Mutations at the interface of a nanobody and an ArnR1-like winged helix-turn-helix protein

The starting design was a nanobody modelled against a bacterial ArnR1-like winged helix-turn-helix domain-containing protein. All structures and outcomes described here were computational predictions, and none was tested experimentally. Residues were numbered sequentially along each chain, not by an antibody scheme.

Target sequence: MNIGLDGKAVSGATGKQKASVGQRRSNIEIIADMLRVGENGAGKTEIMYTANMSYHQIQKYLEYLVNQGFINKINIDNTMIAYQVTEPGFKLLKAIDTLLEMLESAEDAKR

Starting nanobody sequence: QVQLQESGGGLVQPGGSLRLSCIASGRTSSINAIGWFRQVPGKERTFVSGIIWSSGRAYYVNSVKGRFTISRDRAKNTVYLQMNSLKPEDTAVYYCAAIGSNGGYDYWGQGTQVTVSS

Predicted structure:
């Protein structure tokens, strides 16, 4: 699986943007969104809708998160599958949130 | 590595109530979910209700929605199945089962008999 990460912070000094602007989420932001949905257990379709993912995205990222142990696939019944964030998955989400807060604090320090 | 022990079964009249308990012991930190199944002689076990251990999110087969309530007490490593408005078709041996790391029901209790008859 290819997880592409942008290594540089982006200053948005120019460019017109709306709240839901056309900026694509980084792979890390997509992972965080999935982990937030899965904190209380969720079905695949629920994750896809709530995290605003395409079918191809959900197939790739969900497989990755399960294989890495950040989400458990739980077969409750033949027709009911829950994806539940694990303790390592909670730690990953917290680390991502901390990173994003640090980047926002640097931005807010500008006046 | 996980042992499960059911209790609370018995004989009850139609419309009555019973509360089943499932106490988990052993390596309980590996439990991801606990489910209740039931079995009538000559038939396969069927799913009744399940609960995600960490979140408490509950699942039910349609025939028991509104009558059965599953809950868990993480401090006591116990899952409860409150069964209200019991019907003769609820008569079965009830098993609790646990999902561990492999994502399927690997651990099973011995079962407890529930009999609903007038």
């Amino acid at each position: 699986m290819n997880i592409g990460l942008d290594g540089k912070a982006v200053s948005g000094a120019t460019g017109k943007q709306k709240a839901s602007v056309g900026q694509r989420r980084s792979n890390i932001e997509i992972i965080a969104d999935m982990l937030r949905v899965g904190e209380n257990g969720a079905g695949k379709t629920e994750i896809m809708y709530t995290a605003n993912m395409s079918y191809h995205q959900i197939q790739k990222y969900l497989e990755y998160l399960v294989n890495q142990g950040f989400i458990n696939k739980i077969n409750i019944d033949n027709t009911m599958i829950a994806y539940q964030v694990t303790e390592p998955g909670f730690k990953l989400l917290k680390a991502i949130d901390t990173l994003l807060e640090m980047l926002e604090s640097a931005e807010d320090a500008k006046r | 590595q996980v042992q499960l022990q059911e209790s609370g079964g018995g004989l009850v009249q139609p419309g009555g109530s019973l509360r089943l308990s499932c106490i988990a012991s052993g390596r309980t930190s590996s439990i991801n979910a606990i489910g209740w199944f039931r079995q009538v002689p000559g038939k396969e076990r069927t799913f009744v209700s399940g609960i995600i251990w960490s979140s408490g999110r509950a699942y039910y087969v349609n025939s028991v929605k509104g009558r059965f309530t599953i809950s868990r007490d993480r401090a006591k490593n116990t899952v409860y199945l409150q069964m209200n408005s019991l019907k003769p078709e609820d008569t079965a041996v009830y098993y609790c089962a646990a999902i561990g790391s492999n994502g399927g029901y690997d651990y099973w209790g011995q079962g407890t008999q529930v009999t609903v008859s007038s």

The nanobody lay across the target's strands and a neighbouring loop. In CDR1, Asn32 hydrogen-bonded to target Asn72 and rested on Ile74, while framework Phe47 covered target Ile76, Asp77 and Met80. In CDR2, Ile52 and Tyr59 packed against the strands, Ser55 hydrogen-bonded to target Asn40 and Gln84, and Arg57 reached from the target's Gly41 loop to helical Glu46. In CDR3, Ile99 touched target Ile74, and Gly103 and Tyr105 hydrogen-bonded to target Asn75 and Ile76, respectively. Each round mutated the best nanobody so far, the incumbent, and was judged against it.

Round 1 introduced p.Tyr59Val, and predicted binding was reduced. The tyrosine had lain against target Ile76 and Met80, whereas the variant could not be placed reliably. Valine, although hydrophobic, was probably too short to cover this patch.

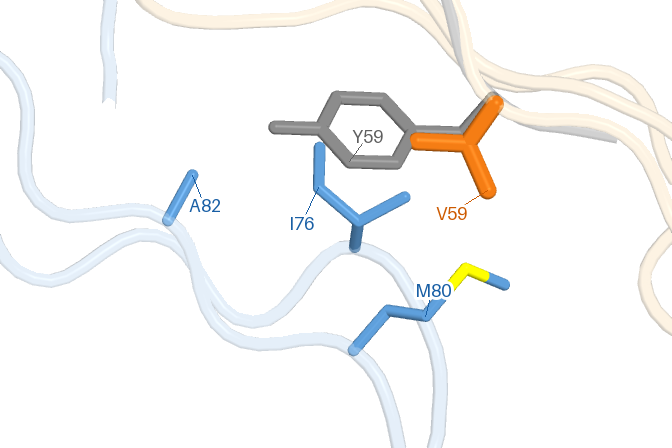
Position 59 in p.Tyr59Val, overlaid on the earlier pose beside target Ile76, Met80 and Ala82, with the old side chain gray, the new one orange and target residues blue. Throughout, dashed lines are the polar contacts of just the one model drawn; a bond that most other predictions lack is treated as absent in the text.

Round 2 paired p.Ser55Phe with p.Gly103Arg and left predicted binding essentially unchanged. Phe55 traded the serine's hydrogen bonds for packing on target Asn40, Gly41 and Gln84, while Arg103 lost the glycine's backbone bonds to Asn75 and found no steady partner. New packing may have offset the lost bonds, but neither mutation was carried forward.

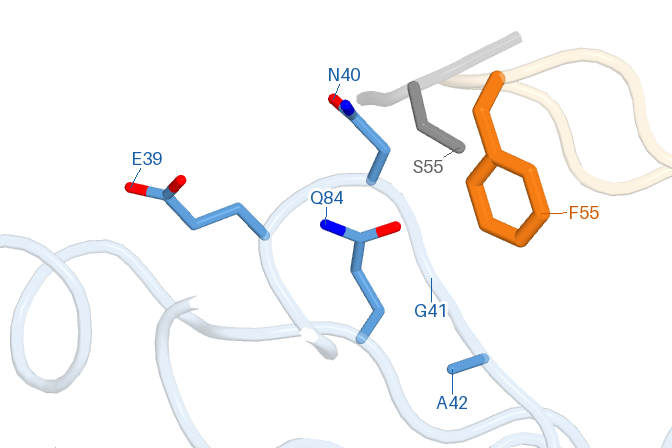
The p.Ser55Phe site with target Asn40, Gly41 and Gln84.

Round 3 combined p.Ile52Val and p.Tyr59Trp, and the variant ranked higher. Val52 kept target Ile74 and Gln84 but gave up Ile76. Trp59 retained Ile76 and Met80 and extended to Ala42 and Ala82, although elsewhere nanobody Gly103 lost its bonds to Asn75. The broader ring plausibly covered more nonpolar surface, but its contribution was not isolated. Both mutations entered the incumbent.

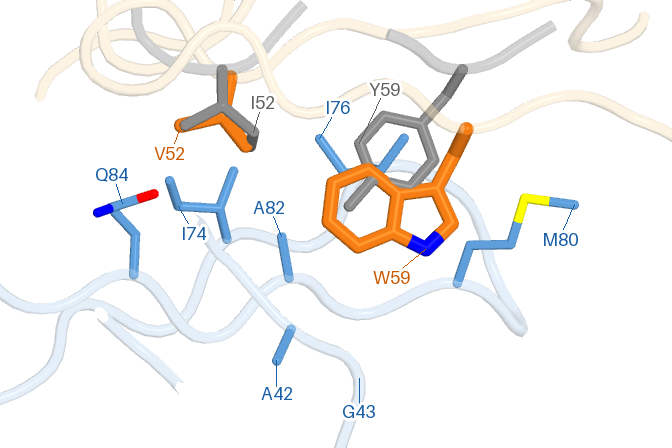
The p.Tyr59Trp and p.Ile52Val sites with target Ala42, Ile74, Ile76, Met80 and Ala82.

In round 4, p.Asn32Ile was predicted to impair binding severely. Asn32 only grazed target Asn72 and Ile74 in this incumbent, yet the variant had no dependable pose. Such light contact did not explain the loss, though isoleucine could not have formed the side-chain hydrogen bond seen at the start.

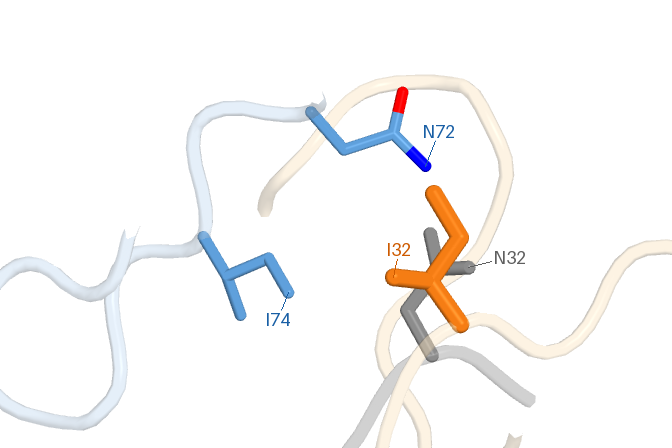
The p.Asn32Ile site with target Asn72 and Ile74.

With p.Ser55Gln and p.Trp59Ser in round 5, predicted binding fell sharply. Ser55 had bonded to target Gln84 and Trp59 had spanned the nonpolar patch, but the new complex was too uncertain to interpret. A small polar residue at 59 would probably have left that patch uncovered, although Gln55 may also have contributed.

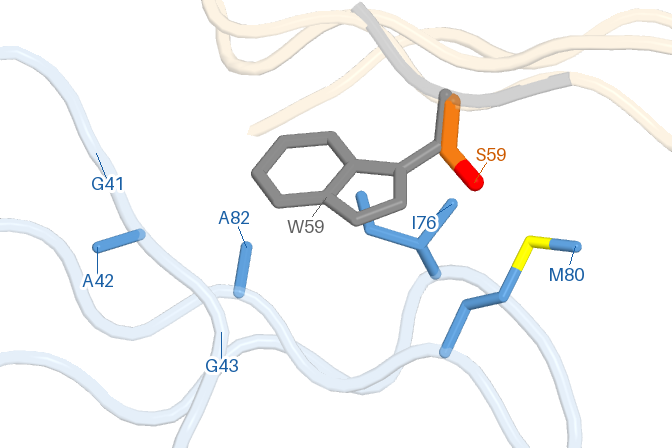
The p.Trp59Ser site, overlaid on the earlier pose, with target Ala42, Ile76, Met80 and Ala82.

Round 6 tested p.Arg57Asn, which ranked far lower. Arginine had hydrogen-bonded to the backbone of target Gly41 and formed a salt bridge with Glu46. No reliable pose remained with asparagine, suggesting that the site needed arginine's reach, its positive charge or both.

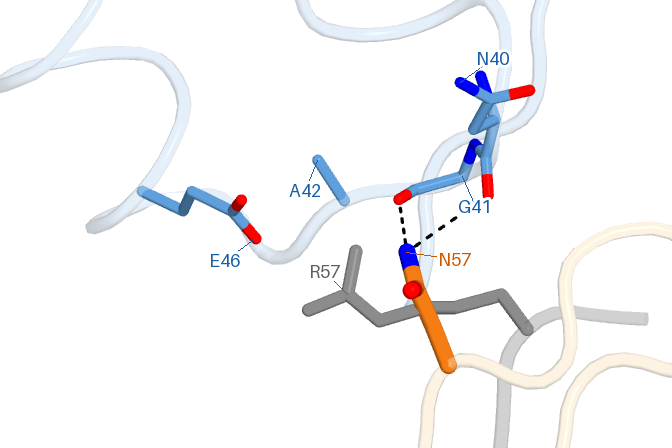
The p.Arg57Asn site with target Asn40, Gly41 and Glu46.

In round 7, p.Ser55Thr greatly reduced predicted binding. Threonine preserved the hydroxyl of the serine that had sat between target Asn40 and Gln84, yet its pose was unresolved. Branching near the backbone may have suited this loop poorly. Size alone was an unlikely cause, since phenylalanine had been accommodated in round 2, albeit in another background.

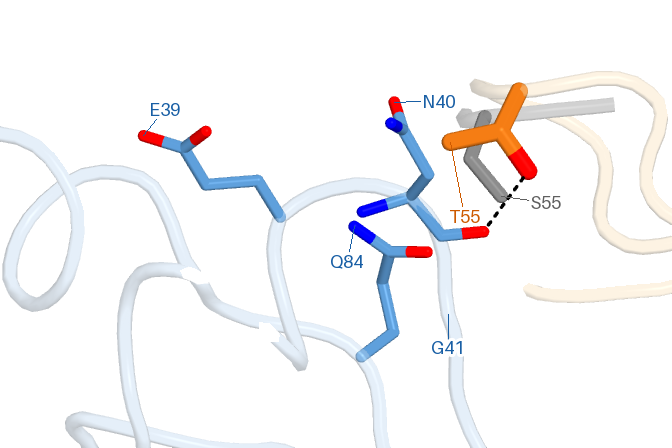
The p.Ser55Thr site with target Asn40, Gly41 and Gln84.

Round 8 brought p.Ser55Tyr and p.Arg57Tyr together, and the variant ranked far below the incumbent. No trustworthy pose replaced the earlier contacts with target Asn40, Gly41, Glu46 and Gln84. Neutral Tyr57 could not have kept the salt bridge, consistent with round 6, but the effect of Tyr55 was inseparable from this.

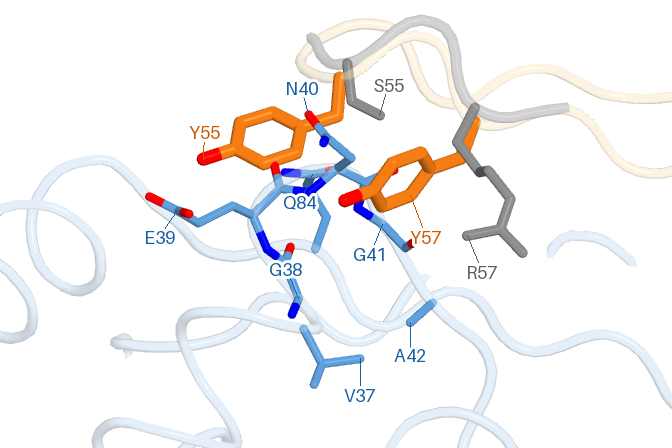
The p.Arg57Tyr and p.Ser55Tyr sites, overlaid on the earlier pose, with target Asn40, Gly41 and Gln84.

Round 9 comprised p.Asn32Glu, p.Gly50Ile, p.Ser54Lys and p.Trp59Gln, which together were predicted to impair binding heavily. In CDR2, Gly50 and Ser54 had merely brushed target Ile76 and Gln84, respectively, and Asn32 had also made little contact. The variant could not be positioned with confidence. Losing the tryptophan's packing was a plausible cause, though not the only candidate.

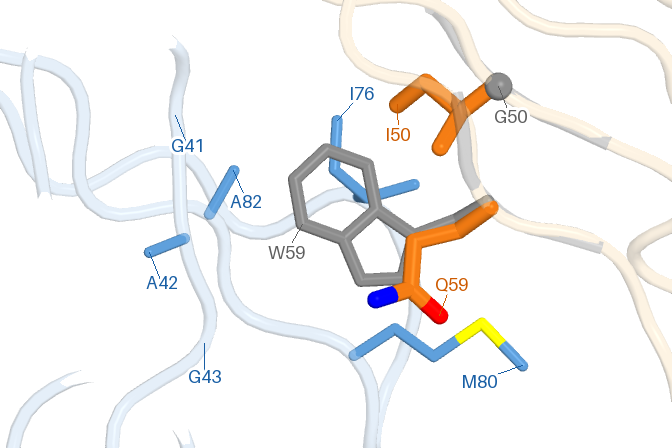
The p.Trp59Gln and p.Gly50Ile sites, overlaid on the earlier pose, with target Ala42, Ile76, Met80 and Ala82.

Round 10 introduced p.Ser55Gly, and predicted binding improved. Gly55 gave up the serine's packing on target Asn40 but bonded to Gln84 through its backbone, and nanobody Arg57 gained a backbone-to-backbone hydrogen bond with Asn40. Glycine's flexibility probably let CDR2 settle against the target loop. This variant became the incumbent.

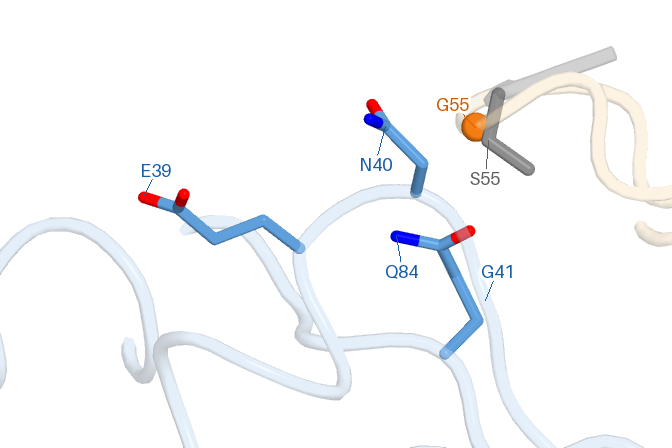
The p.Ser55Gly site with target Asn40, Gly41 and Gln84.

In round 11, p.Val52Ile, p.Gly55Ser, p.Trp59Tyr and p.Ser101Ala produced a much lower ranking. Ile52 lost target Ile74, Tyr59 no longer reached Ala42 or Ala82, and although Ser55 touched Asn40 again, the backbone bond from Arg57 disappeared. Position 101 in CDR3 had no steady contact before or after, so the return to the starting CDR2 was the likelier explanation.

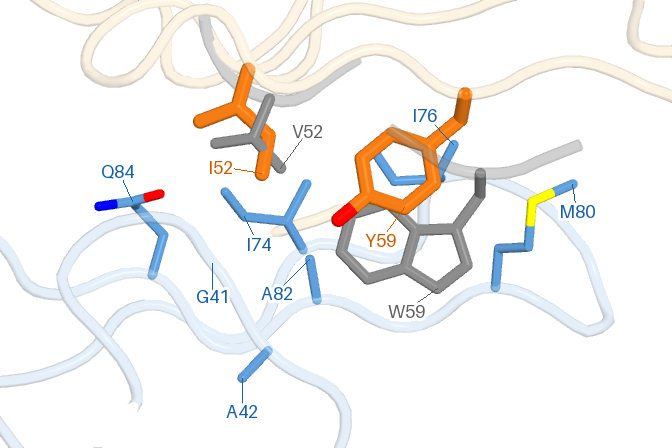
The p.Trp59Tyr and p.Val52Ile sites with target Ala42, Ile74, Ile76, Met80 and Ala82.

Round 12 applied p.Asn32His, p.Val52Lys, p.Gly55His and p.Trp59Gln, and predicted binding was much reduced. In this incumbent, Asn32 had bonded to target Asn72, Gly55 to Gln84, and Val52 and Trp59 had packed on the strands. No credible pose emerged. Charged or polar replacements at 52 and 59 probably matched the nonpolar surface poorly, but no single mutation could be blamed.

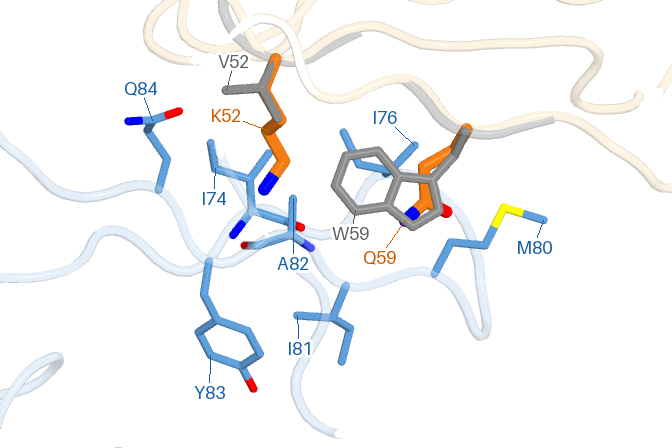
The p.Trp59Gln and p.Val52Lys sites, overlaid on the earlier pose, with target Ile74, Ile76, Met80 and Ala82.

The round 13 pair, p.Ser54Tyr and p.Gly55Ser, ranked far lower. Tyr54 packed on target Gln84 and Phe90, where serine had only skimmed Gln84. Ser55 bonded to the Asn40 backbone instead of Gln84, and Arg57 again lost its backbone bond to Asn40. The added packing apparently did not compensate for the altered loop contacts.

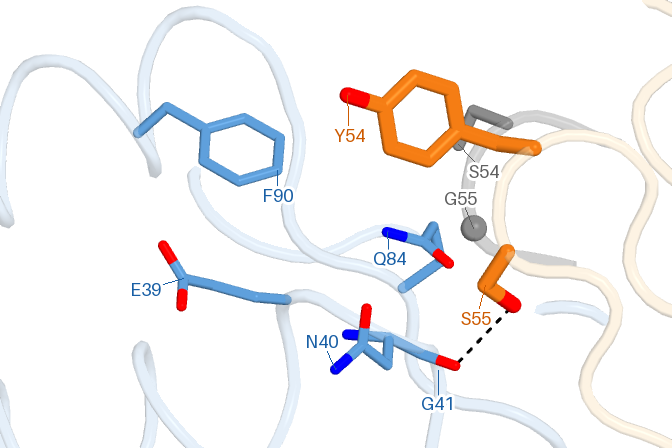
The p.Gly55Ser and p.Ser54Tyr sites with target Asn40, Gln84 and Phe90.

In round 14, p.Asn32Tyr, p.Val52Ile, p.Trp59Tyr and p.Ile99Pro were predicted to impair binding substantially. Asn32, Val52 and Ile99 had all touched target Ile74, and the variant lacked a reliable pose. Disturbed packing there, the smaller ring at 59 or proline's constraint on CDR3 could each have contributed.

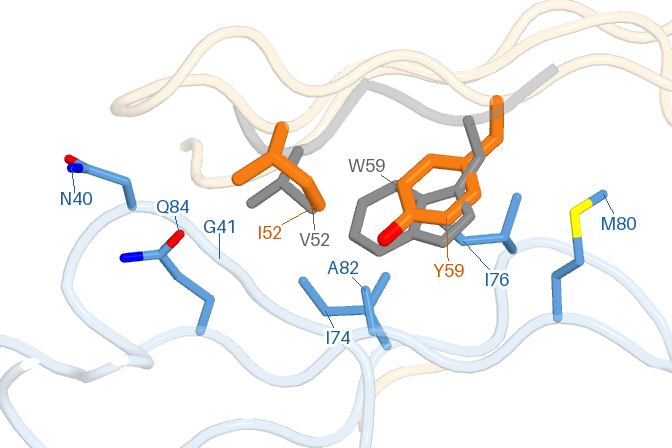
The p.Trp59Tyr and p.Val52Ile sites with target Ile74, Ile76, Met80 and Ala82.

Round 15 combined p.Ser54Ile, p.Trp59Tyr, p.Ser101Gly and p.Gly104Glu, and predicted binding was reduced. Ile54 gained packing on target Gln84 and Phe90, but Tyr59 lost Ala42 and Arg57 lost its backbone bond to Asn40. In CDR3, Gly101 stayed out of steady contact and Glu104 just reached target Asn75. As in round 13, bulk at 54 coincided with a seemingly looser hold on the target loop.

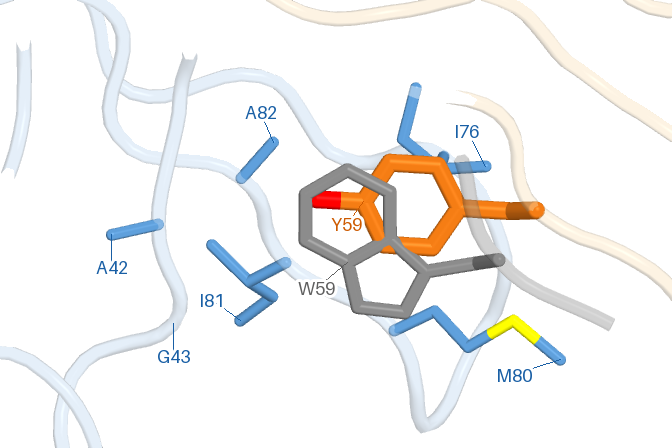
The p.Trp59Tyr site with target Ala42, Ile76, Met80 and Ala82.

Round 16 introduced p.Ser54Ala, p.Gly56Ser, p.Gly103Asn and p.Gly104Lys, and the variant ranked higher. In CDR2, glancing contacts became firmer: Ala54 packed on target Gln84, and Ser56 formed a backbone-to-backbone bond with Asn40. Unlike the incumbent's glycine, Asn103 engaged the strand, hydrogen-bonding to the backbone of target Lys73 and Asn75 and packing on Ile74 and Asn75. Position 104 remained without a steady partner. The new bonds plausibly explained the gain, though no mutation was tested alone, and all were retained.

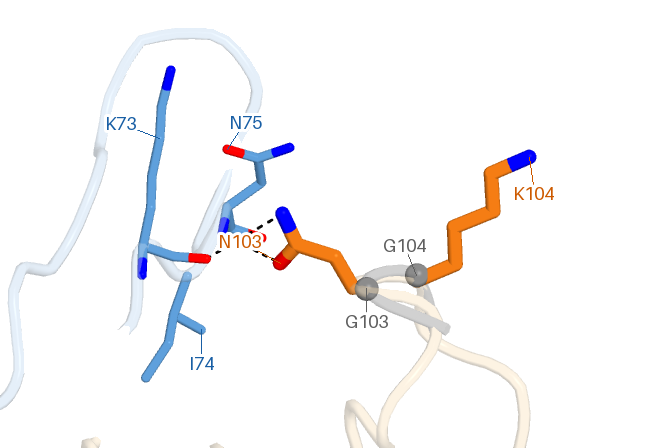
The p.Gly103Asn and p.Gly104Lys sites with target Lys73, Ile74 and Asn75.

This variant was the best overall, ranking far above the starting design with a confidently predicted interface. It carried p.Ile52Val, p.Ser54Ala, p.Ser55Gly, p.Gly56Ser, p.Tyr59Trp, p.Gly103Asn and p.Gly104Lys.

Final nanobody sequence: QVQLQESGGGLVQPGGSLRLSCIASGRTSSINAIGWFRQVPGKERTFVSGIVWAGSRAWYVNSVKGRFTISRDRAKNTVYLQMNSLKPEDTAVYYCAAIGSNNKYDYWGQGTQVTVSS

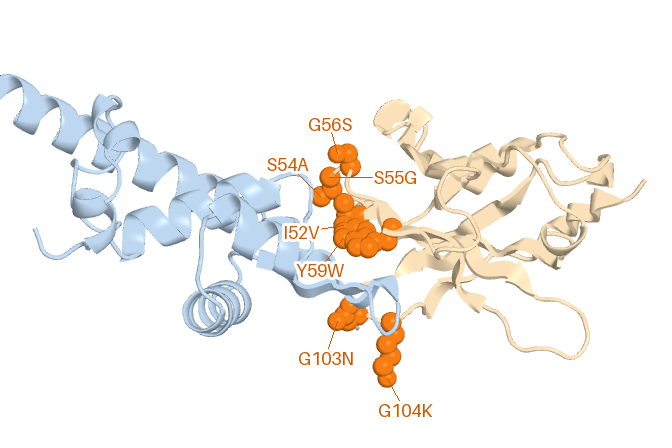
The whole final complex, with the target pale blue, the nanobody pale orange and side chains that differ from the start shown as orange spheres.

Taken together, the predictions favored broad nonpolar cover of the target's strands, flanked by backbone hydrogen bonds. At nanobody position 59 they favored a large aromatic, preferably tryptophan, over target Ala42, Ile76, Met80 and Ala82, supported by Phe47, Ile99 and Tyr105 along the strands. The target's Asn40 loop and Gln84 were best met by glycine at 55 between small residues at 54 and 56, with arginine at 57 reaching Glu46. Asparagine suited position 32, beside target Asn72, and appeared to suit 103, against the backbone of Lys73 and Asn75. The changes to avoid were replacement of Asn32 or Arg57, threonine at 55, and small or polar residues at 59. Bulk at 54 and lysine at 52 also looked unfavorable, although both were seen only alongside other mutations.